Engineer: How does a small helical binder cover exposed aromatic and aliphatic side chains while satisfying the charged groups beside them? That is the problem at this site on a bacterial DUF2383 domain-containing protein.

The target is: MTNSNLSSGSTDDSTNIGGRSDEATRQLNSFLRGEISAAETYRMAIEKVSDADKSHAANLGLLREIQAEHGRAAQAIRDRIRELGGEPSDSSGAWGAWAKFTQGTANLFGDASSLKSLKEGEEHGLKDYQEGLDDIDATSADLVSNQLIPAQQRHINLLDQLINSVGRA

The starting minibinder is: SDEEDAADVARLRKMTIDELRAFKDRETERALRELPPELFAEFFEELRKPIIKASFAAGRAGTSEEVKATMIRYLVSFLRIARRLRQ

Folding the sequences together gives this model.
């Protein structure tokens, strides 16, 4: 992001990681969309758990904590994209179409079978971060490696604990 | 069946995203009308894993074609579950 005055075409101010700053911004925006969608998925799961299992308040507290961590991850990625001179994705196109498609389905989320599916989603997100490190600049890679990947692992561990406490195999 | 799944995919691929959303709403209404009420809990429970998996996949989608593919995969699961429970 060091040479914003080079926006006049094909001149290189690429980072050493994954090539050009545009590639890093695209990869970071992919990560951002993942975090926004994760936060939304947890919101729906929390609503259903509250309806179906009011006696498990500790589960709700942990799920709310994970949801909040995804929200903070999204903000950290937005901030980093802006530091690179990019525009954080706010695409209402494809993502908005999914949100609209799922309207009225919140009751499909909740209970222990949801916990296993949430864990699988977190594992996929962890893999996405690990695979995307080569496509972003060094500073962004530090953010992902030092903050976002550890958070994904914490979520997986917390979900394992929740799954075991419910007694689900 | 695999043949029924393939037929559903072929039909759903011809729809626009707006048509897929309307299709989801109609098929949800149809399922609630046609399934015995005692099976509603099982129907929604079986949809839970597909919808959560699809929700994470949709977040990773970078194009409308990828989101549409996610919708179709979910709807195929939906239709398969509904057919099985109607029996």
């Amino acid at each position: 992001m060091t040479n914003s005055n080079l926006s006049s075409g094909s001149t290189d101010d690429s980072t050493n990681i994954g090539g050009r700053s545009d590639e890093a911004t695209r990869q970071l925006n992919s990560f951002l969309r993942g975090e926004i969608s994760a936060a939304e998925t947890y919101r729906m799961a929390i609503e259903k758990v509250s309806d179906a299992d009011k006696s498990h308040a500790a589960n709700l507290g942990l799920l709310r904590e994970i949801q909040a961590e995804h929200g903070r991850a999204a903000q950290a990625i937005r901030d980093r994209i802006r530091e690179l001179g990019g525009e954080p994705s706010d695409s209402s196109g494809a993502w908005g179409a999914w949100a609209k498609f799922t309207q009225g389905t919140a009751n499909l989320f909740g209970d222990a079978s949801s916990l296993k599916s949430l864990k699988e989603g977190e594992e996929h997100g962890l893999k996405d971060y690990q695979e995307g490190l080569d496509d972003i600049d060094a500073t962004s890679a530090d953010l992902v490696s030092n903050q976002l990947i550890p958070a994904q692992q914490r979520h997986i561990n917390l979900l394992d604990q929740l799954i075991n406490s419910v007694g689900r195999a | 069946s695999d043949e029924e799944d393939a037929a559903d995919v072929a039909r759903l691929r011809k729809m626009t995203i707006d048509e897929l959303r309307a299709f989801k709403d109609r098929e949800t209404e149809r399922a609630l009308r046609e399934l015995p009420p005692e099976l509603f809990a099982e129907f929604f429970e079986e949809l839970r894993k597909p919808i959560i998996k699809a929700s994470f996949a949709a977040g990773r989608a970078g194009t409308s074609e990828e989101v549409k593919a996610t919708m179709i995969r979910y709807l195929v699961s939906f239709l398969r579950i509904a057919r099985r429970l109607r029996q």

Analyst: Binder helices 2, 3 and 4 surround the target's Trp98 and Phe101. Helix 3 also runs past its Leu108 and Phe109 toward the polar Glu120, His124 and Asp128. All structures and outcomes here are computed, with effects inferred by comparing modelled interfaces, and none is measured.

Engineer: How does the I52F variant compare with the start in affinity?

Analyst: It is predicted to outperform it. On helix 3, Ile52 touches the target's Phe109, Ser114 and Ser117. Phenylalanine keeps these and adds Thr41 and Leu118, probably filling spare room in this pose. The change is carried forward.

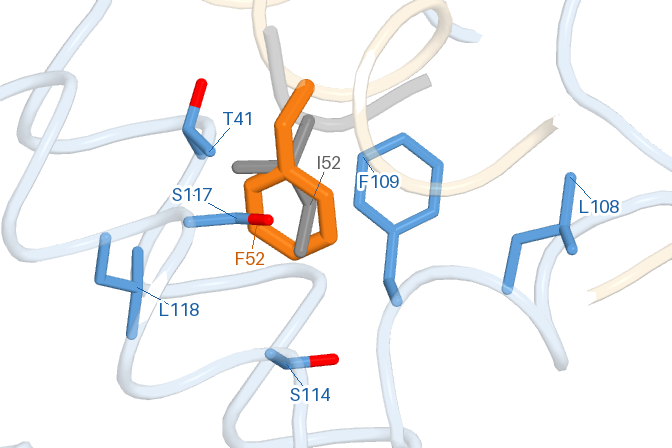
I52F is shown among target Thr41, Phe109, Ser114, Ser117 and Leu118, with the old side chain gray, the new one orange and the target blue. Only one of the repeated predictions is pictured each time, with dashes for its possible hydrogen bonds; the description keeps to bonds found in a majority of the models.

Engineer: Tell me whether F56H affects binding.

Analyst: It seems to: predicted binding weakens sharply. Phe56, on helix 3, lies against the target's Ala38, Thr41, Leu118 and Gly121, while the smaller, more polar histidine meets only His124. Nothing apparently makes up for the lost packing, so Phe56 stays.

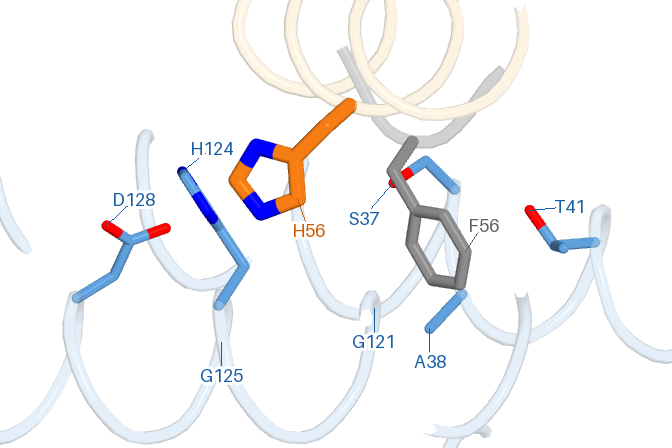
F56H is shown with target Ser37, Ala38, Thr41, Gly121, His124 and Asp128.

Engineer: Is binding stronger or weaker with A54Q?

Analyst: Weaker, by prediction, so it is set aside. Both side chains touch the target's Trp98 from helix 3. Elsewhere, binder Lys24 loses a hydrogen bond and Ile51 gains a contact, but the contacts give no clear explanation.

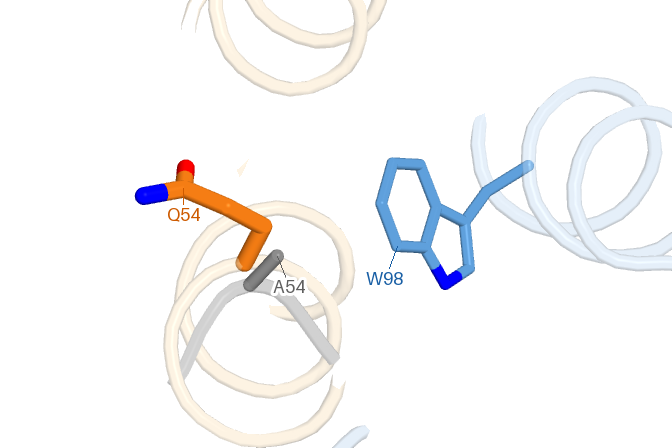
A54Q is shown beside target Trp98.

Engineer: How does K24Y with L75W compare with the best design so far?

Analyst: It is predicted to fall far short, with no reliable placement on the target. Lys24 on helix 2 and Leu75 on helix 4 both touch the target's Phe101, and the lysine hydrogen-bonds to the backbone of Phe101 and Gln103. Bulky rings may crowd this spot, though either change could be responsible.

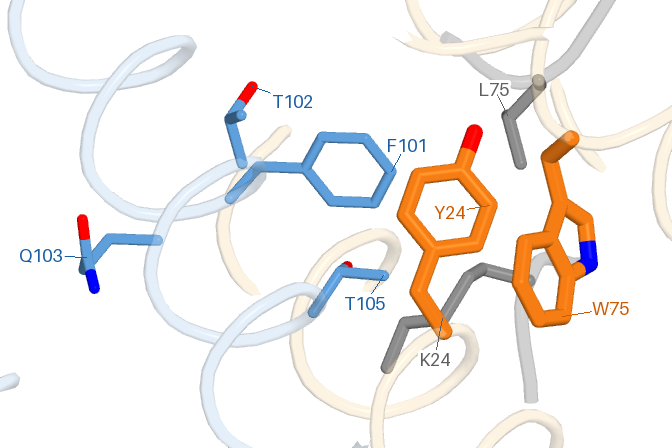
K24Y and L75W are shown with target Phe101, Thr102, Gln103 and Thr105.

Engineer: Do R21I, A54Q and S55T together affect binding?

Analyst: They seem to: modelled binding weakens and the pose shifts. On helix 2, Ile21 keeps the target's Phe101 but loses Lys100, and on helix 3 Gln54 finds no lasting partner. Thr55 retains serine's hydrogen bond to target Trp98 and touches Trp95, but gives up Thr41 and Phe109. The blame cannot be apportioned.

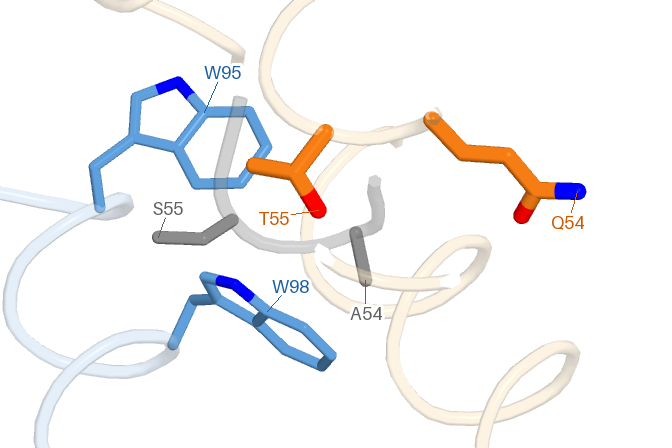
S55T and A54Q are shown near target Trp95 and Trp98, with the old binder laid onto the new pose.

Engineer: Is K24A with R48G stronger or weaker?

Analyst: Much weaker in the prediction, which finds no dependable binding mode. Besides Lys24's hydrogen bonds, the variant removes the side chain of binder Arg48, which forms a salt bridge with target Asp111 and a hydrogen bond to Leu108's backbone. Glycine may also loosen helix 3.

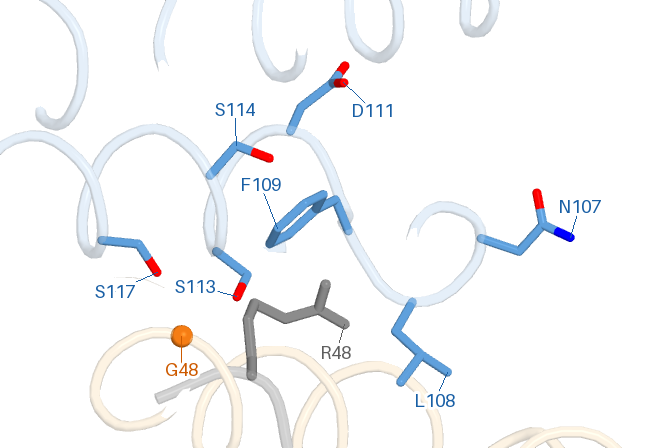
R48G is shown with target Leu108, Phe109, Asp111 and their neighbours.

Engineer: How does the variant with F44L, I51L and F52V compare?

Analyst: Its expected affinity is far below the best design so far. Along helix 3, Leu44 only grazes the target's Leu108, and Leu51 trades Trp98 and Phe109 for Met44 and Thr102. Val52 keeps just Ser117 and Leu118, and binder Arg48 loses its salt bridge. These losses may add up.

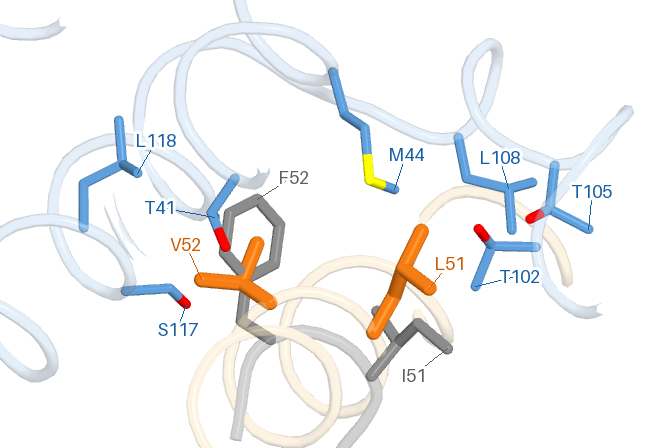
F52V and I51L are shown with target Thr41, Met44, Thr102, Leu108, Ser117 and Leu118.

Engineer: Tell me whether S55L with F56Y affects binding.

Analyst: It seems to: predicted binding drops steeply, and the placement becomes uncertain. Leucine cannot make the hydrogen bonds from binder Ser55 to target Thr41 and Trp98. Tyrosine adds a hydroxyl where Phe56 already sits against the target, so crowding is also plausible.

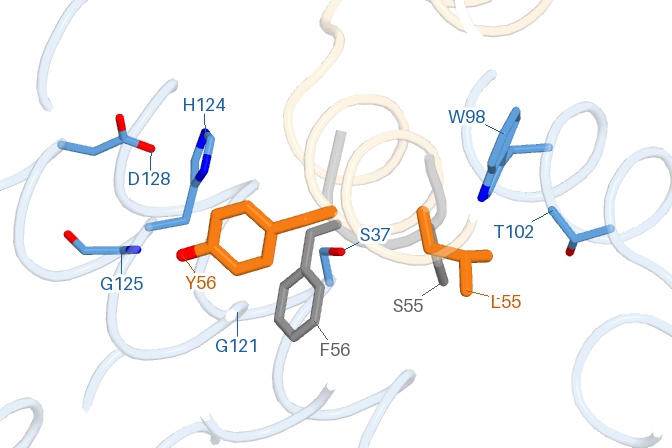
S55L and F56Y are shown with target Ser37, Trp98, Thr102, Gly121, His124 and Asp128.

Engineer: Stronger or weaker for K24V, I51W and S55M?

Analyst: Far weaker, as modelled, and without a trustworthy pose. Valine and methionine remove hydrogen-bonding groups, while tryptophan adds bulk where binder Ile51 fits among the target's Trp98, Leu108 and Phe109. Any of these could matter. The best design so far still carries only I52F.

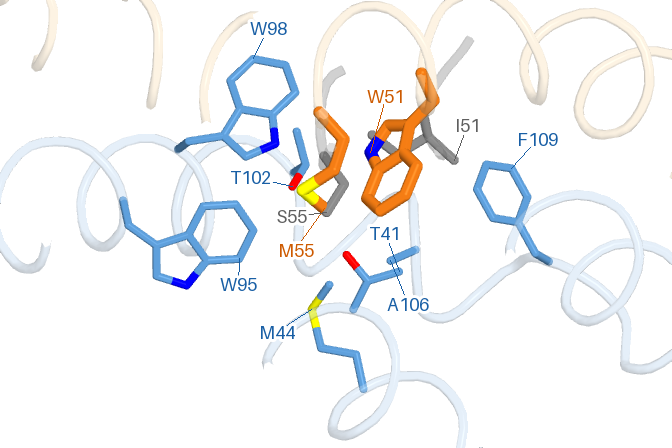
S55M and I51W are shown with target Thr41, Met44, Trp95, Trp98, Thr102 and Phe109.

Engineer: How does F52V with F56H compare?

Analyst: It is predicted to outperform the best design so far, and both changes are kept. The pose shifts: Val52 meets the target's Ser117 and Glu120, while His56 lies against His124 and hydrogen-bonds to Asp128. Binder Arg48 gains a salt bridge with Glu120. Since F56H does badly alongside Phe52, the smaller valine probably lets helix 3 settle where histidine finds a polar partner.

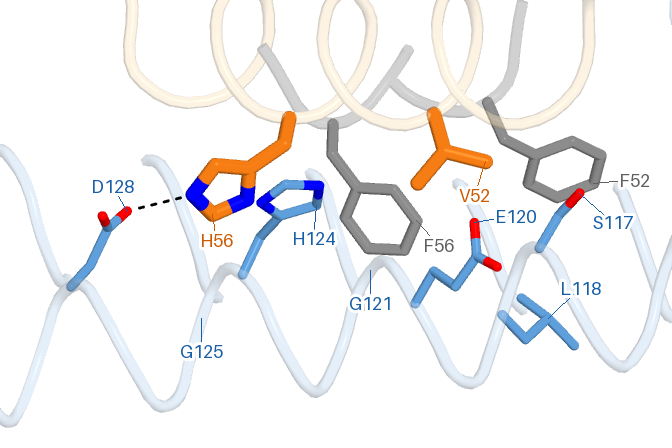
F52V and F56H are shown with target Ser117, Leu118, Glu120, His124 and Asp128.

Engineer: Does L20R with F44Y affect binding?

Analyst: It seems to: computed binding weakens greatly, with no settled pose. Leu20 on helix 2 only brushes the target's Phe101, while binder Phe44 rests on Leu108 and Phe109. Either a new charge or a new hydroxyl could be unwelcome in such nonpolar surroundings.

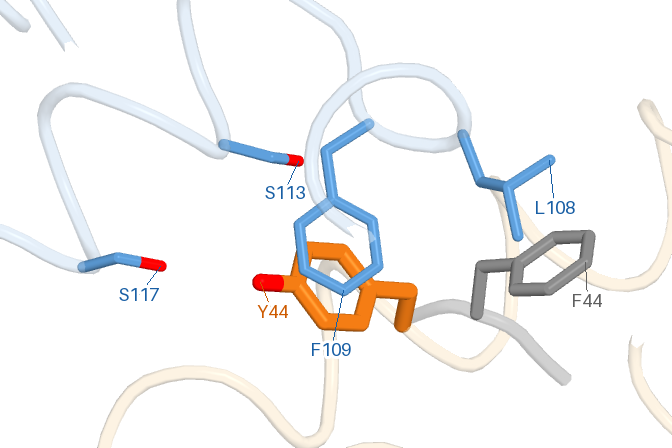
F44Y is shown near target Leu108, Phe109, Ser113 and Ser117, with the variant laid onto the earlier design's pose.

Engineer: Is the variant with I51L, A54Q and T70A stronger or weaker?

Analyst: Stronger, by prediction, and all are carried forward. Leu51 keeps the target's Phe109 but leaves Thr102, and binder Arg48 now reaches Phe109 too. Gln54 and, on helix 4, Ala70 touch target Trp98 as their predecessors do. These small differences don't explain the gain. A54Q alone is unfavorable in the earlier pose, so its effect may depend on context.

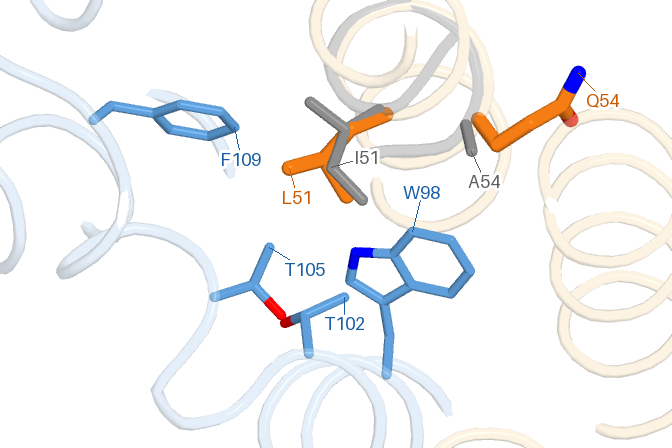
I51L and A54Q are shown with target Trp98, Thr102, Thr105 and Phe109.

Engineer: How does F44A with S64L compare?

Analyst: It is expected to bind better, so both are kept. Ala44 holds the target's Leu108 but gives up Phe109, and binder Phe40 joins it on Leu108. On helix 4, Leu64 rests against target Ala94, which serine hardly reaches. Either new nonpolar contact could account for the gain.

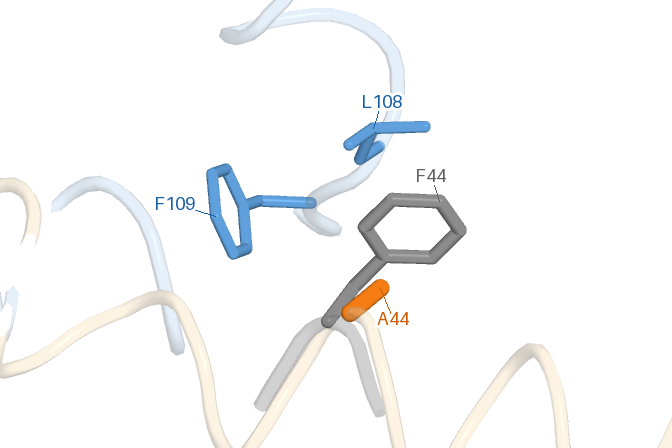
F44A is shown beside target Leu108 and Phe109.

Engineer: Tell me whether V52T, K53E and L75W affect binding.

Analyst: They seem to: predicted binding is much weaker. Thr52 keeps the target's Glu120 but loses Ser117, and Trp75 still touches Phe101. Position 53 on helix 3 only skims target His124 either way, though glutamate might be repelled by this acidic region. Binder Phe40 and Ala44 also leave target Leu108. No single cause stands out.

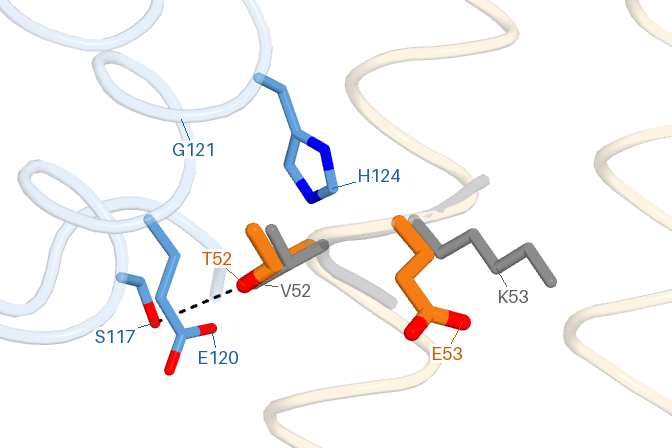
V52T and K53E are shown with target Ser117, Glu120, Gly121 and His124.

Engineer: Stronger or weaker for R21M with L51K?

Analyst: Far weaker, as modelled, with a shifted pose. Met21 keeps the target's Phe101 and ends the like-charge pairing with Lys100, but Lys51 loses Phe109 and finds no steady partner. A charge facing that nonpolar patch is a plausible cause, though it is not tested alone.

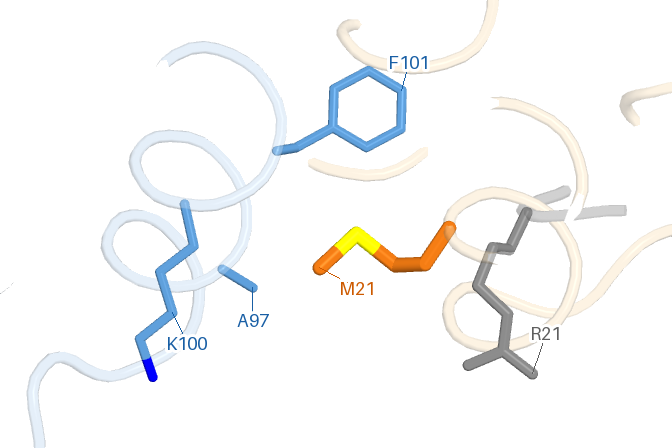
R21M is shown with target Ala97, Lys100 and Phe101.

Engineer: Which design is best overall?

Analyst: The one that differs from the start by F44A, I51L, I52V, A54Q, F56H, S64L and T70A. It is predicted to bind far better, with a confidently modelled interface.

Its sequence is: SDEEDAADVARLRKMTIDELRAFKDRETERALRELPPELFAEFAEELRKPLVKQSHAAGRAGTLEEVKAAMIRYLVSFLRIARRLRQ

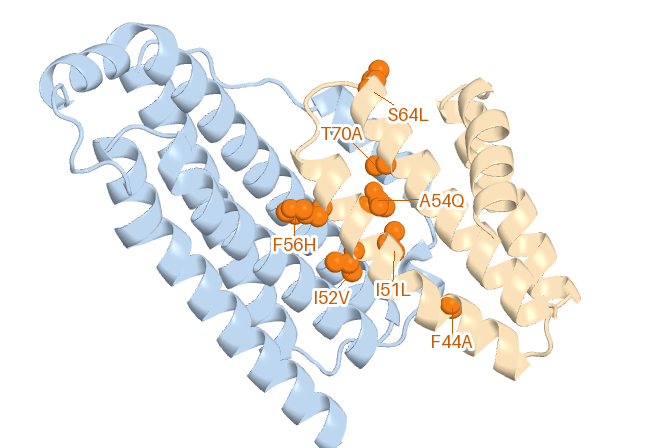
The whole final complex is shown with the target pale blue, the binder pale orange and side chains that differ from the start as orange spheres.

Engineer: So what does this target want from a binder?

Analyst: The predictions favor nonpolar cover for its exposed hydrophobic residues. Binder Val67, Ala70, Met71, Tyr74 and Leu75 cover the target's Trp98 and Phe101, Leu64 meets Ala94, and Phe40, Ala44 and Leu51 cover Leu108 and Phe109. Hydrogen bonds run from binder Lys24 to the backbone of target Phe101, and from the small Ser55 to Trp98.

At the acidic end, they favor binder Arg48 and Lys49 against target Glu120, and His56 and Arg60 against Asp128. Positions 52 and 56 are best chosen together, with valine and histidine preferred to paired phenylalanines.

The predictions argue against histidine at 56 alongside phenylalanine at 52. They also disfavor variants that replace Lys24 or Arg48, enlarge Ser55, put tryptophan at 51 or 75, or add charge at 20 or 51, although those warnings all come from combined changes.